Side-chain replacements in a nanobody against a Hyphomicrobiales lysozyme

The target is a lysozyme from Hyphomicrobiales, possibly a single domain of it: MRKCLAAPDAVPDKPYVAFLSLSYNIGTGAFCGSTVARRANAGDFRGACNAIPMWNRAGGQVVPGLINRRADEQRLCLEGTR

The starting nanobody, numbered sequentially like the target, is: QVQLVETGGGLVQPGGSLKLSCAASGSIVRFYLMGWYRQAPGKQRELVATMSDNRVIDSEDSVKGRFTISRDNAKNTVYLQMNSLKPEDTAVYYCNALSSDPGGTEYWGQGTQVTVSS

Structure prediction before any mutation:
């Protein structure tokens, strides 16, 4: 996950934890190519948080458990973007 | 190819109202998010409001109660109703859209100027 971020130590703690949780679940390759990583690298952490919920599929299907996990990750992420 | 076109910007007095529109044209694409960012002179671009196809996902605290975001999904169009405008709302307002695919294609409009001045 850190190799996908231009300035990983500048990421606020709560967004960082949310990105780590997402990256662990979807894989580092997918995270590096994601809108989440792209917006985070542009300094738009709030926009990155709001892109998390789009990652709700496994095997081409929407998975309700992923919807719930993404919502929790987004909520934590947004708490750290004040 | 998808293009986002903003309309509705202009000059308005403090306390006035404007309604911004952004229509997506080109190939039919489903958008996860459509929304608005703004950039004032000398400042970084900041989120104003963004929504999914059926609910507001996020909006900036300073505009809550004054700005209302809405969408017409059949037209791939997002709106921003801006009421009680203040000089600090002066900025270029950019339409933003994020496609539904997992990799997420991001689209930006060219921006529309909103100026709040007496």
């Amino acid at each position: 996950m850190r190799k996908c971020l231009a300035a990983p130590d500048a990421v606020p703690d709560k967004p960082y934890v949310a990105f780590l949780s997402l990256s662990y679940n979807i894989g580092t390759g997918a995270f590096c190519g994601s809108t989440v990583a792209r917006r985070a690298n542009a300094g738009d952490f709030r926009g990155a948080c709001n892109a998390i919920p789009m990652w709700n599929r496994a095997g081409g299907q929407v998975v309700p458990g992923l919807i719930n996990r993404r919502a929790d990750e987004q909520r934590l992420c947004l708490e750290g973007t004040r | 190819q998808v293009q986002l076109v903003e309309t509705g910007g202009g000059l308005v007095q403090p306390g006035g109202s404007l309604k911004l529109s952004c229509a997506a044209s080109g190939s039919i694409v489903r958008f996860y998010l459509m929304g608005w960012y703004r950039q004032a002179p000398g400042k970084q671009r900041e989120l104003v409001a963004t929504m999914s196809d059926n609910r507001v996902i996020d909006s900036e605290d300073s505009v809550k109660g004054r700005f209302t975001i809405s969408r017409d999904n059949a037209k791939n169009t997002v709106y921003l109703q801006m009421n009680s405008l203040k000089p600090e709302d002066t900025a270029v307002y950019y339409c933003n859209a994020l496609s539904s695919d997992p990799g997420g294609t991001e689209y930006w409009g060219q921006g529309t100027q909103v100026t709040v001045s007496s």

All structures and binding effects described here are computed and would need to be confirmed by experiment.

1. The nanobody mutant Tyr32→Phe + Ser100→Gly + Asp101→Gly + Gly104→Glu leaves predicted binding about the same. In CDR1, Phe32 still rests on the target's Pro53 and Met54 but, lacking a hydroxyl, loses the hydrogen bond to the Asn50 backbone; binder Leu33 also leaves Asn50. In CDR3, the new glycines give up only faint contacts with Met54. Glu104 trades backbone hydrogen bonds to target Thr35 and Arg38 for new hydrogen bonds to Thr35 and packing against Thr35 and Met54. These changes may cancel, and the starting design remains the running best.

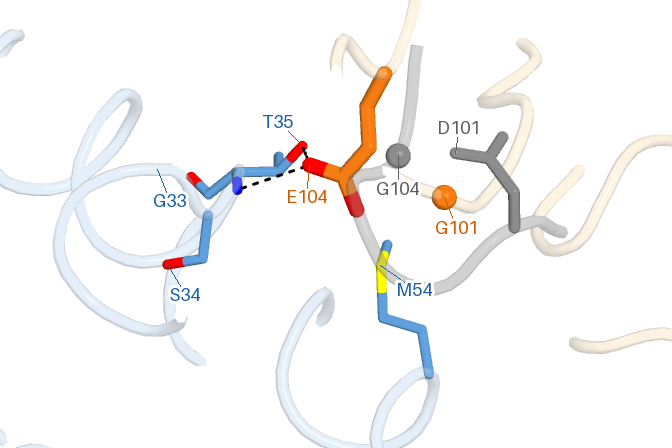
Gly104→Glu and Asp101→Gly near target Gly33, Ser34, Thr35 and Met54, with old side chains gray, new ones orange and target residues blue. The close-ups each come from a single predicted structure, whose polar contacts are dashed; the text counts only contacts that most of the models share.

2. Tyr32→His + Ser59→Gly + Ser100→Leu + Pro102→Lys is predicted to weaken binding. The mutant cannot be placed reliably on the target, so only the old contacts offer clues. Histidine gives a smaller, more polar ring against target Pro53 and Met54, while lysine puts a charge where Pro102 meets target Trp55. Glycine could loosen the CDR2 backbone that hydrogen-bonds to target Arg46.

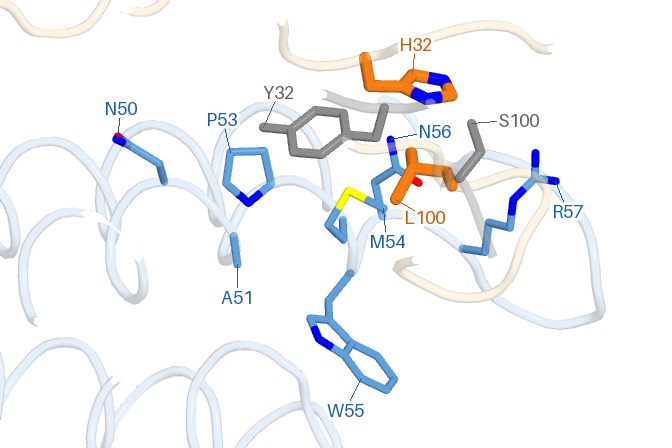
Tyr32→His and Ser100→Leu beside target Asn50, Pro53, Met54 and Arg57.

3. With Leu33→Trp + Ile57→Val + Leu98→Pro + Gly103→Ser, the modelled interaction gets weaker and the binding geometry becomes uncertain. Binder Leu33 and Ile57 both lie against target Asn50, where tryptophan may crowd and valine may fall short. Proline could distort CDR3 where Leu98 covers target Thr35 and Met54, though no single replacement can be blamed.

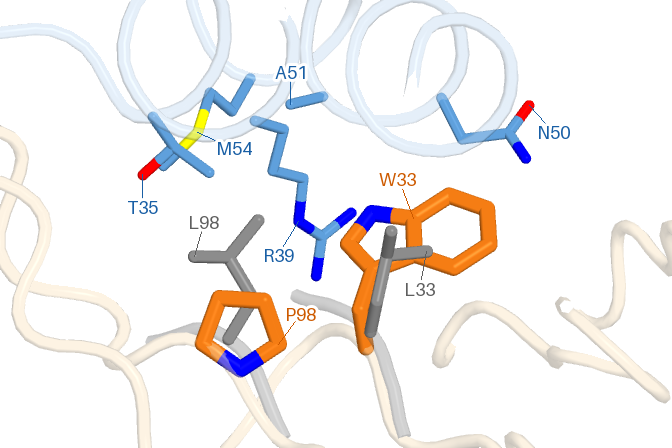
Leu33→Trp and Leu98→Pro, overlaid on the earlier pose, with target Thr35, Asn50 and Met54.

4. Asp58→Arg + Pro102→Glu gives a predicted loss, with no dependable model of the complex. In the running best, Asp58 of CDR2 forms a salt bridge with target Arg46, hydrogen-bonds to Asn50 and sits against Asn50 and Leu78. Reversing its charge probably turns attraction into repulsion, and glutamate may be a poor substitute for proline against target Trp55.

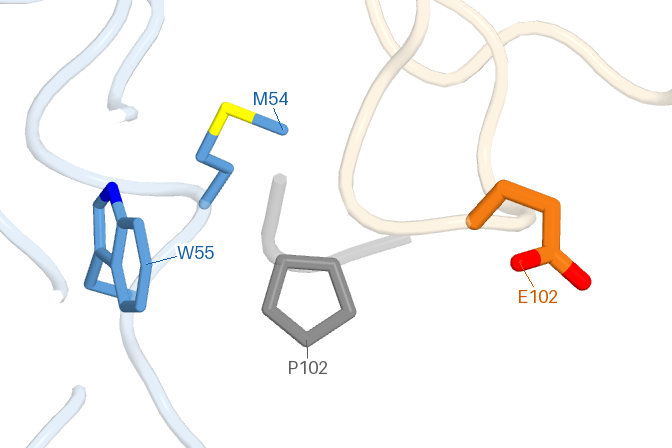
Pro102→Glu, overlaid on the earlier pose, with target Met54 and Trp55.

5. Tyr32→Asp + Leu98→Met + Pro102→Trp + Glu106→Leu is a poorer predicted binder, and its position on the target is unresolved. Glu106 in CDR3 pairs with the target's Arg38 and Arg39, which uncharged leucine cannot do. Aspartate also puts a charge where the Tyr32 ring covers nonpolar target Pro53 and Met54. Either change could contribute.

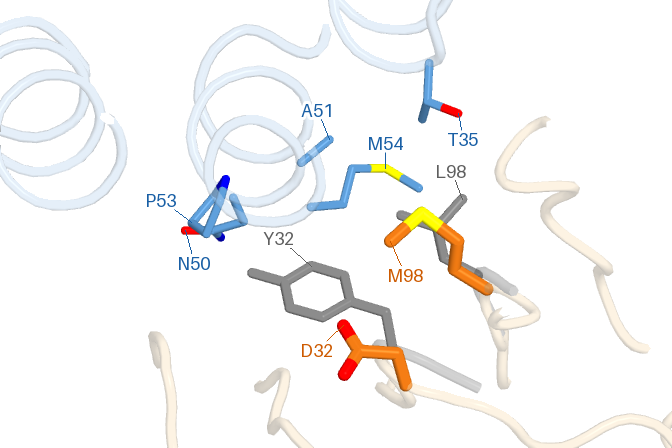
Leu98→Met and Tyr32→Asp, overlaid on the earlier pose, with target Thr35, Asn50, Pro53 and Met54.

6. Predicted binding is weaker for Leu98→Met + Asp101→Val + Gly104→Leu + Glu106→Ser, all in CDR3. No clear arrangement emerges, but serine cannot keep the salt bridges to target Arg38 and Arg39. Leucine adds bulk where the Gly104 backbone bonds to target Thr35 and Arg38, although the glutamate tolerated there in mutant 1 argues against size alone as the cause.

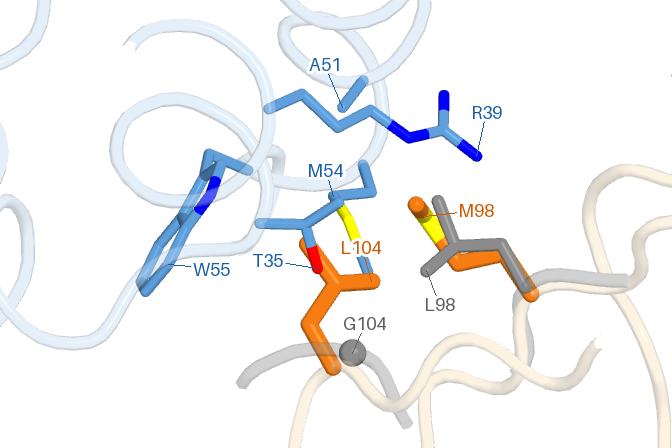
Gly104→Leu and Leu98→Met, overlaid on the earlier pose, with target Thr35, Arg39 and Met54.

7. Asp58→Asn + Gly103→Arg brings a predicted loss and leaves the docking in doubt. Asparagine keeps aspartate's shape but lacks the charge that pairs with target Arg46. That suggests the charge matters, yet the large arginine may also disturb CDR3, where Gly103 only grazes target Gly33 and Thr35.

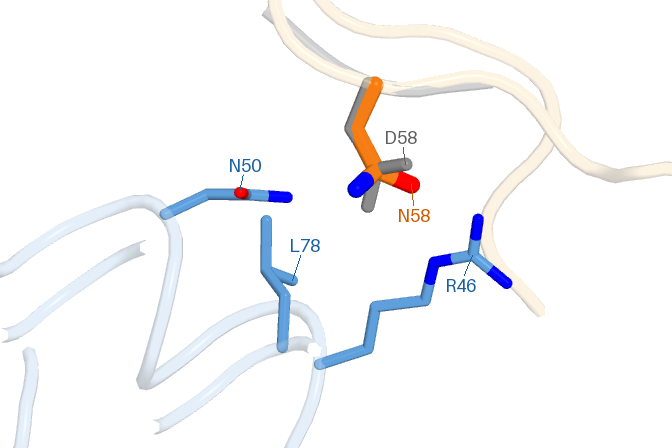
Asp58→Asn, overlaid on the earlier pose, with target Arg46, Asn50 and Leu78.

8. The modelled interaction gets weaker with Leu33→Tyr + Asp58→Leu + Asp101→Glu + Glu106→Asp, and no trustworthy structure results. Leu58 can supply neither the salt bridge to target Arg46 nor the side-chain hydrogen bond to Asn50, and Tyr33 adds bulk beside that same asparagine. Both CDR3 replacements preserve charge, and their effects cannot be separated here.

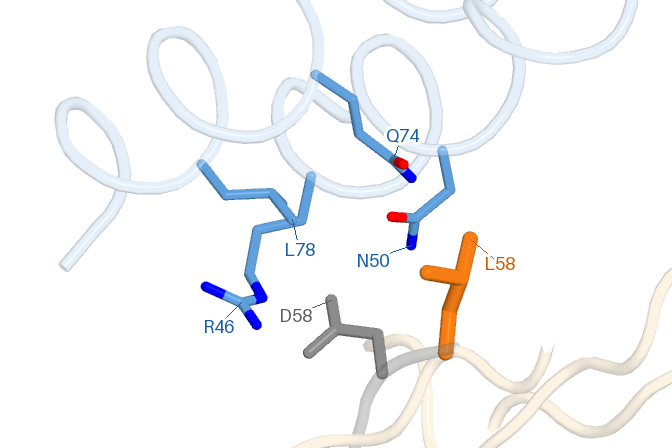
Asp58→Leu among target Arg46, Asn50, Gln74 and Leu78.

9. Asn96→Ser + Glu106→Asp is predicted to strengthen binding. Ser96 in CDR3 loses asparagine's hydrogen bond to target Arg39 and makes no lasting contact, while Asp106 keeps the salt bridges to target Arg38 and Arg39. The shorter acid may hold these arginines with less flexibility, but the contacts alone do not explain the gain. Both replacements are carried into the new running best.

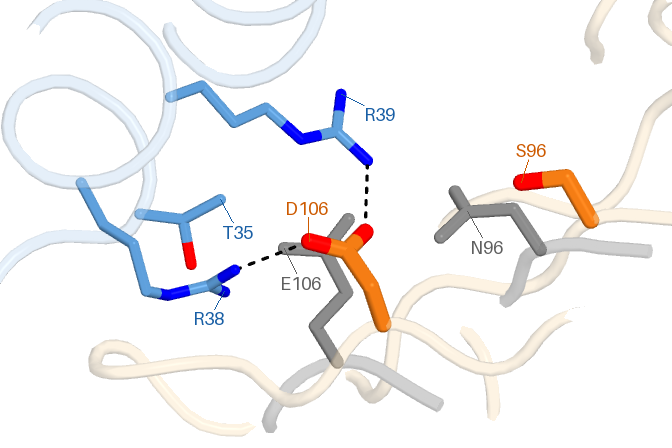
Glu106→Asp and Asn96→Ser with target Thr35, Arg38 and Arg39.

10. Phe31→Leu + Pro102→Gly + Gly103→Arg + Asp106→Glu is a poorer predicted binder, with no settled orientation. Binder Phe31 has no persistent target contact, and glutamate at 106 has already proved able to form the salt bridges. Suspicion therefore falls on the other two positions. Gly102 removes the proline ring from target Trp55, and Arg103 brings bulk and positive charge to a stretch of backbone that now hydrogen-bonds to target Thr35 and Arg38.

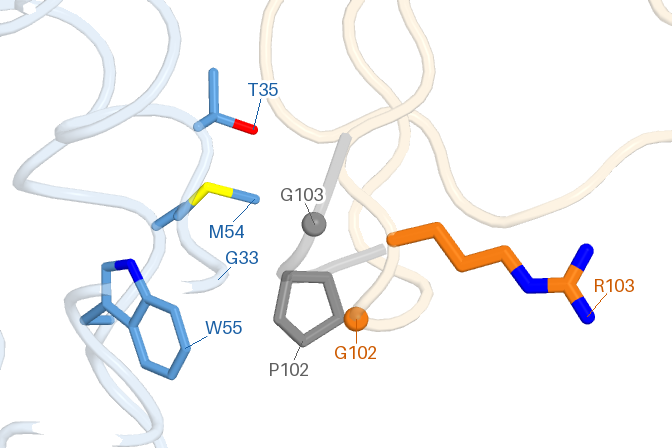
Gly103→Arg and Pro102→Gly with target Gly33, Thr35, Met54 and Trp55.

11. Ile28→Ser + Ser52→Phe + Ser96→Asn + Ser100→Arg gives a large predicted gain. Phe52 in CDR2 lies against the target's nonpolar Pro53 and Met54, which serine did not engage. Arg100 turns a faint touch on Met54 into packing against Met54 and Arg57, despite the like charge of that target arginine. Ser28 stays off the interface, and the restored Asn96 only brushes target Arg39. Elsewhere, binder Leu33 and Leu98 gain contact with Met54, and Thr50 with target Asn50, while Tyr32 loses its hydrogen bond and its Met54 contact, and Pro102 leaves Trp55. Better coverage of Met54 plausibly drives the gain, though no replacement is tested alone. This mutant becomes the running best.

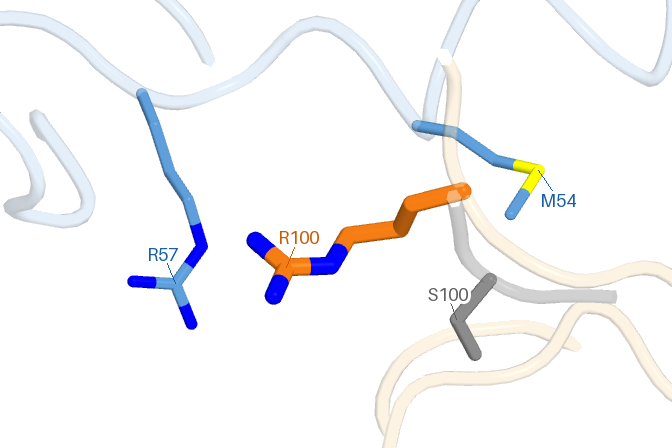
Ser100→Arg with target Met54 and Arg57.

12. Predicted binding is much weaker for Ser59→Arg + Ser99→Thr + Asp101→Glu + Asp106→Leu, which finds no convincing fit. In the running best, Asp101 now nestles against target Ser34, Thr35 and Trp55 and hydrogen-bonds to the latter two, so a longer acid may fit less well. Leu106 cannot form the salt bridges to target Arg38 and Arg39, and Arg59 would bring positive charge close to target Arg46.

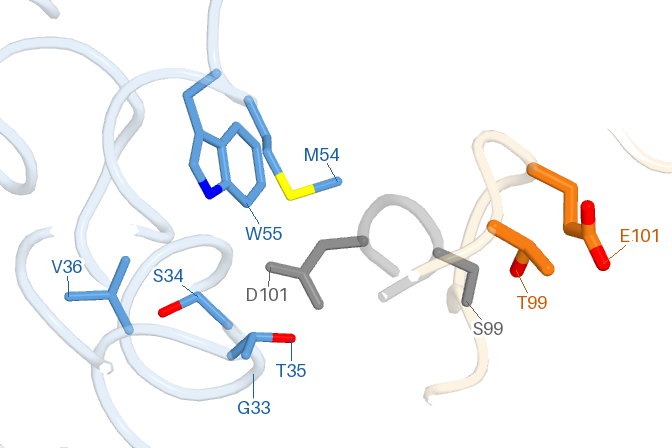
Asp101→Glu and Ser99→Thr, overlaid on the earlier pose, with target Ser34, Thr35, Met54 and Trp55.

13. Asp101→Glu + Asp106→Thr produces a large predicted loss. Glu101 keeps the packing and the hydrogen bonds to target Thr35, but not the hydrogen bond to Trp55. Thr106 loses the salt bridges and merely skims target Arg39. Binder Leu47 also parts from target Arg46, and Arg100 from Met54. The missing charge at 106 is the likeliest cause, although the longer acid may share responsibility.

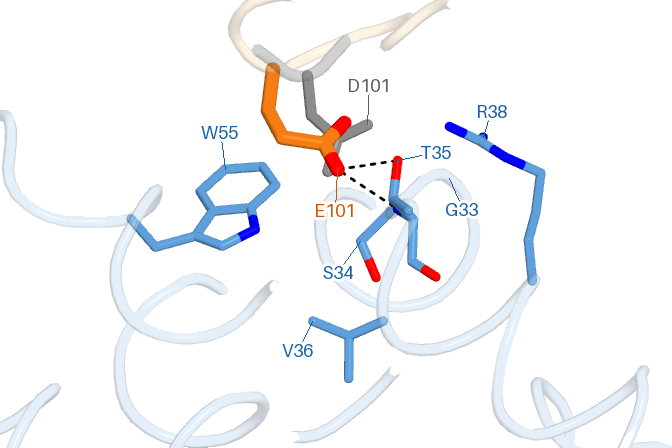
Asp101→Glu with target Ser34, Thr35, Arg38 and Trp55.

14. With Arg100→Pro + Asp101→Ser, the modelled interaction gets much weaker. Pro100 leaves target Arg57 and scarcely reaches Met54, and Ser101 retains none of aspartate's contacts with target Ser34, Thr35 and Trp55. A new backbone hydrogen bond between binder Gly103 and target Gly33 does not compensate. Mutant 1 tolerated glycine at both positions, which suggests that they matter only once this part of CDR3 is seated on the target.

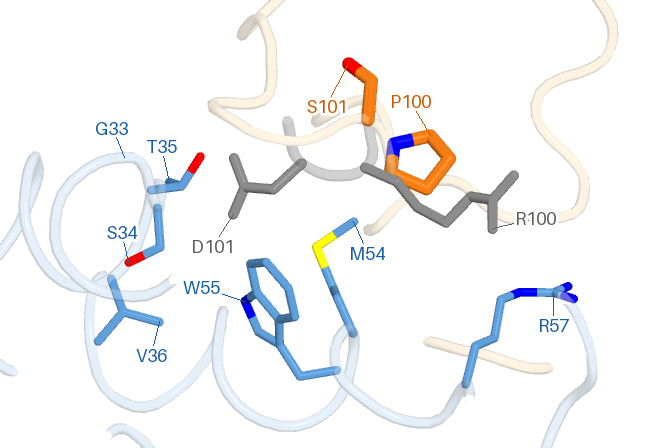
Asp101→Ser and Arg100→Pro with target Ser34, Thr35, Met54, Trp55 and Arg57.

15. Leu33→Tyr + Arg100→Leu is a far poorer predicted binder, and its placement is unreliable. Both original side chains contact target Met54, where tyrosine may be too bulky and leucine may lack arginine's reach. Removing the like charge near target Arg57 is evidently not enough to offset the other effects.

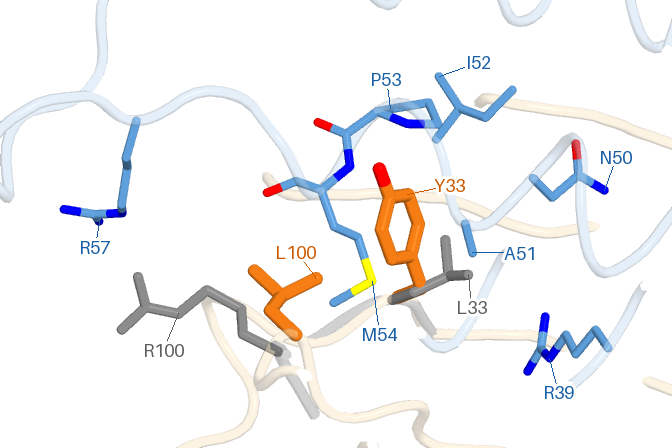
Leu33→Tyr and Arg100→Leu, overlaid on the earlier pose, with target Asn50, Met54 and Arg57.

16. Asp58→Gln + Asp101→Ser is predicted to weaken binding greatly, and no credible complex is obtained. Glutamine cannot form the salt bridge to target Arg46, and serine probably forfeits the hydrogen bonds to target Thr35 and Trp55, as in mutant 14. Two polar anchors thus appear to go at once.

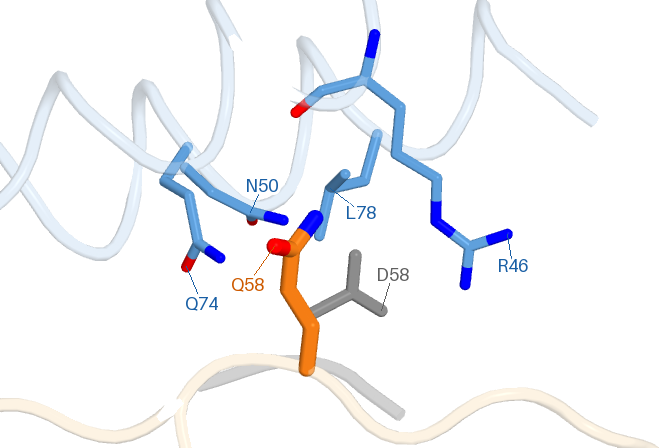
Asp58→Gln, overlaid on the earlier pose, with target Arg46, Asn50, Gln74 and Leu78.

The best design overall is mutant 11, which carries Ile28→Ser + Ser52→Phe + Ser100→Arg + Glu106→Asp relative to the start. Its interface is modelled with confidence, and its predicted binding is much stronger than the starting nanobody's.

Its sequence is: QVQLVETGGGLVQPGGSLKLSCAASGSSVRFYLMGWYRQAPGKQRELVATMFDNRVIDSEDSVKGRFTISRDNAKNTVYLQMNSLKPEDTAVYYCNALSRDPGGTDYWGQGTQVTVSS

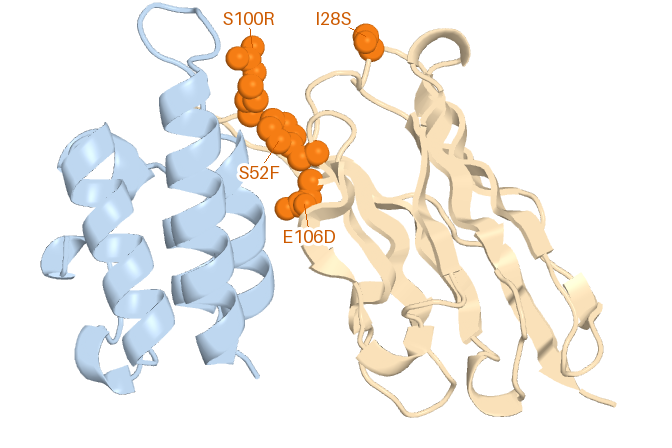
The final complex, with the target pale blue, the binder pale orange and the side chains that differ from the start shown as orange spheres.

The predictions favor a binder that meets this target's arginines with acids and covers the nonpolar patch between them. Binder Asp58 and framework Glu60 pair with target Arg46, and Asp106 pairs with Arg38 and Arg39, where glutamate also serves. Target Pro53 and Met54 suit an aromatic ring at binder position 52, with Leu33, Leu98 and the long Arg100 side chain gathered around Met54. Once CDR3 is seated, a short acid at 101 fits against target Ser34, Thr35 and Trp55.

The predictions disfavor removing the negative charge at binder position 58 or 106, replacing Asp101 in the seated loop, putting large aromatics at 33 and adding side chains at Gly103. Because every mutant combines several replacements, these preferences are inferences from recurring patterns and modelled contacts.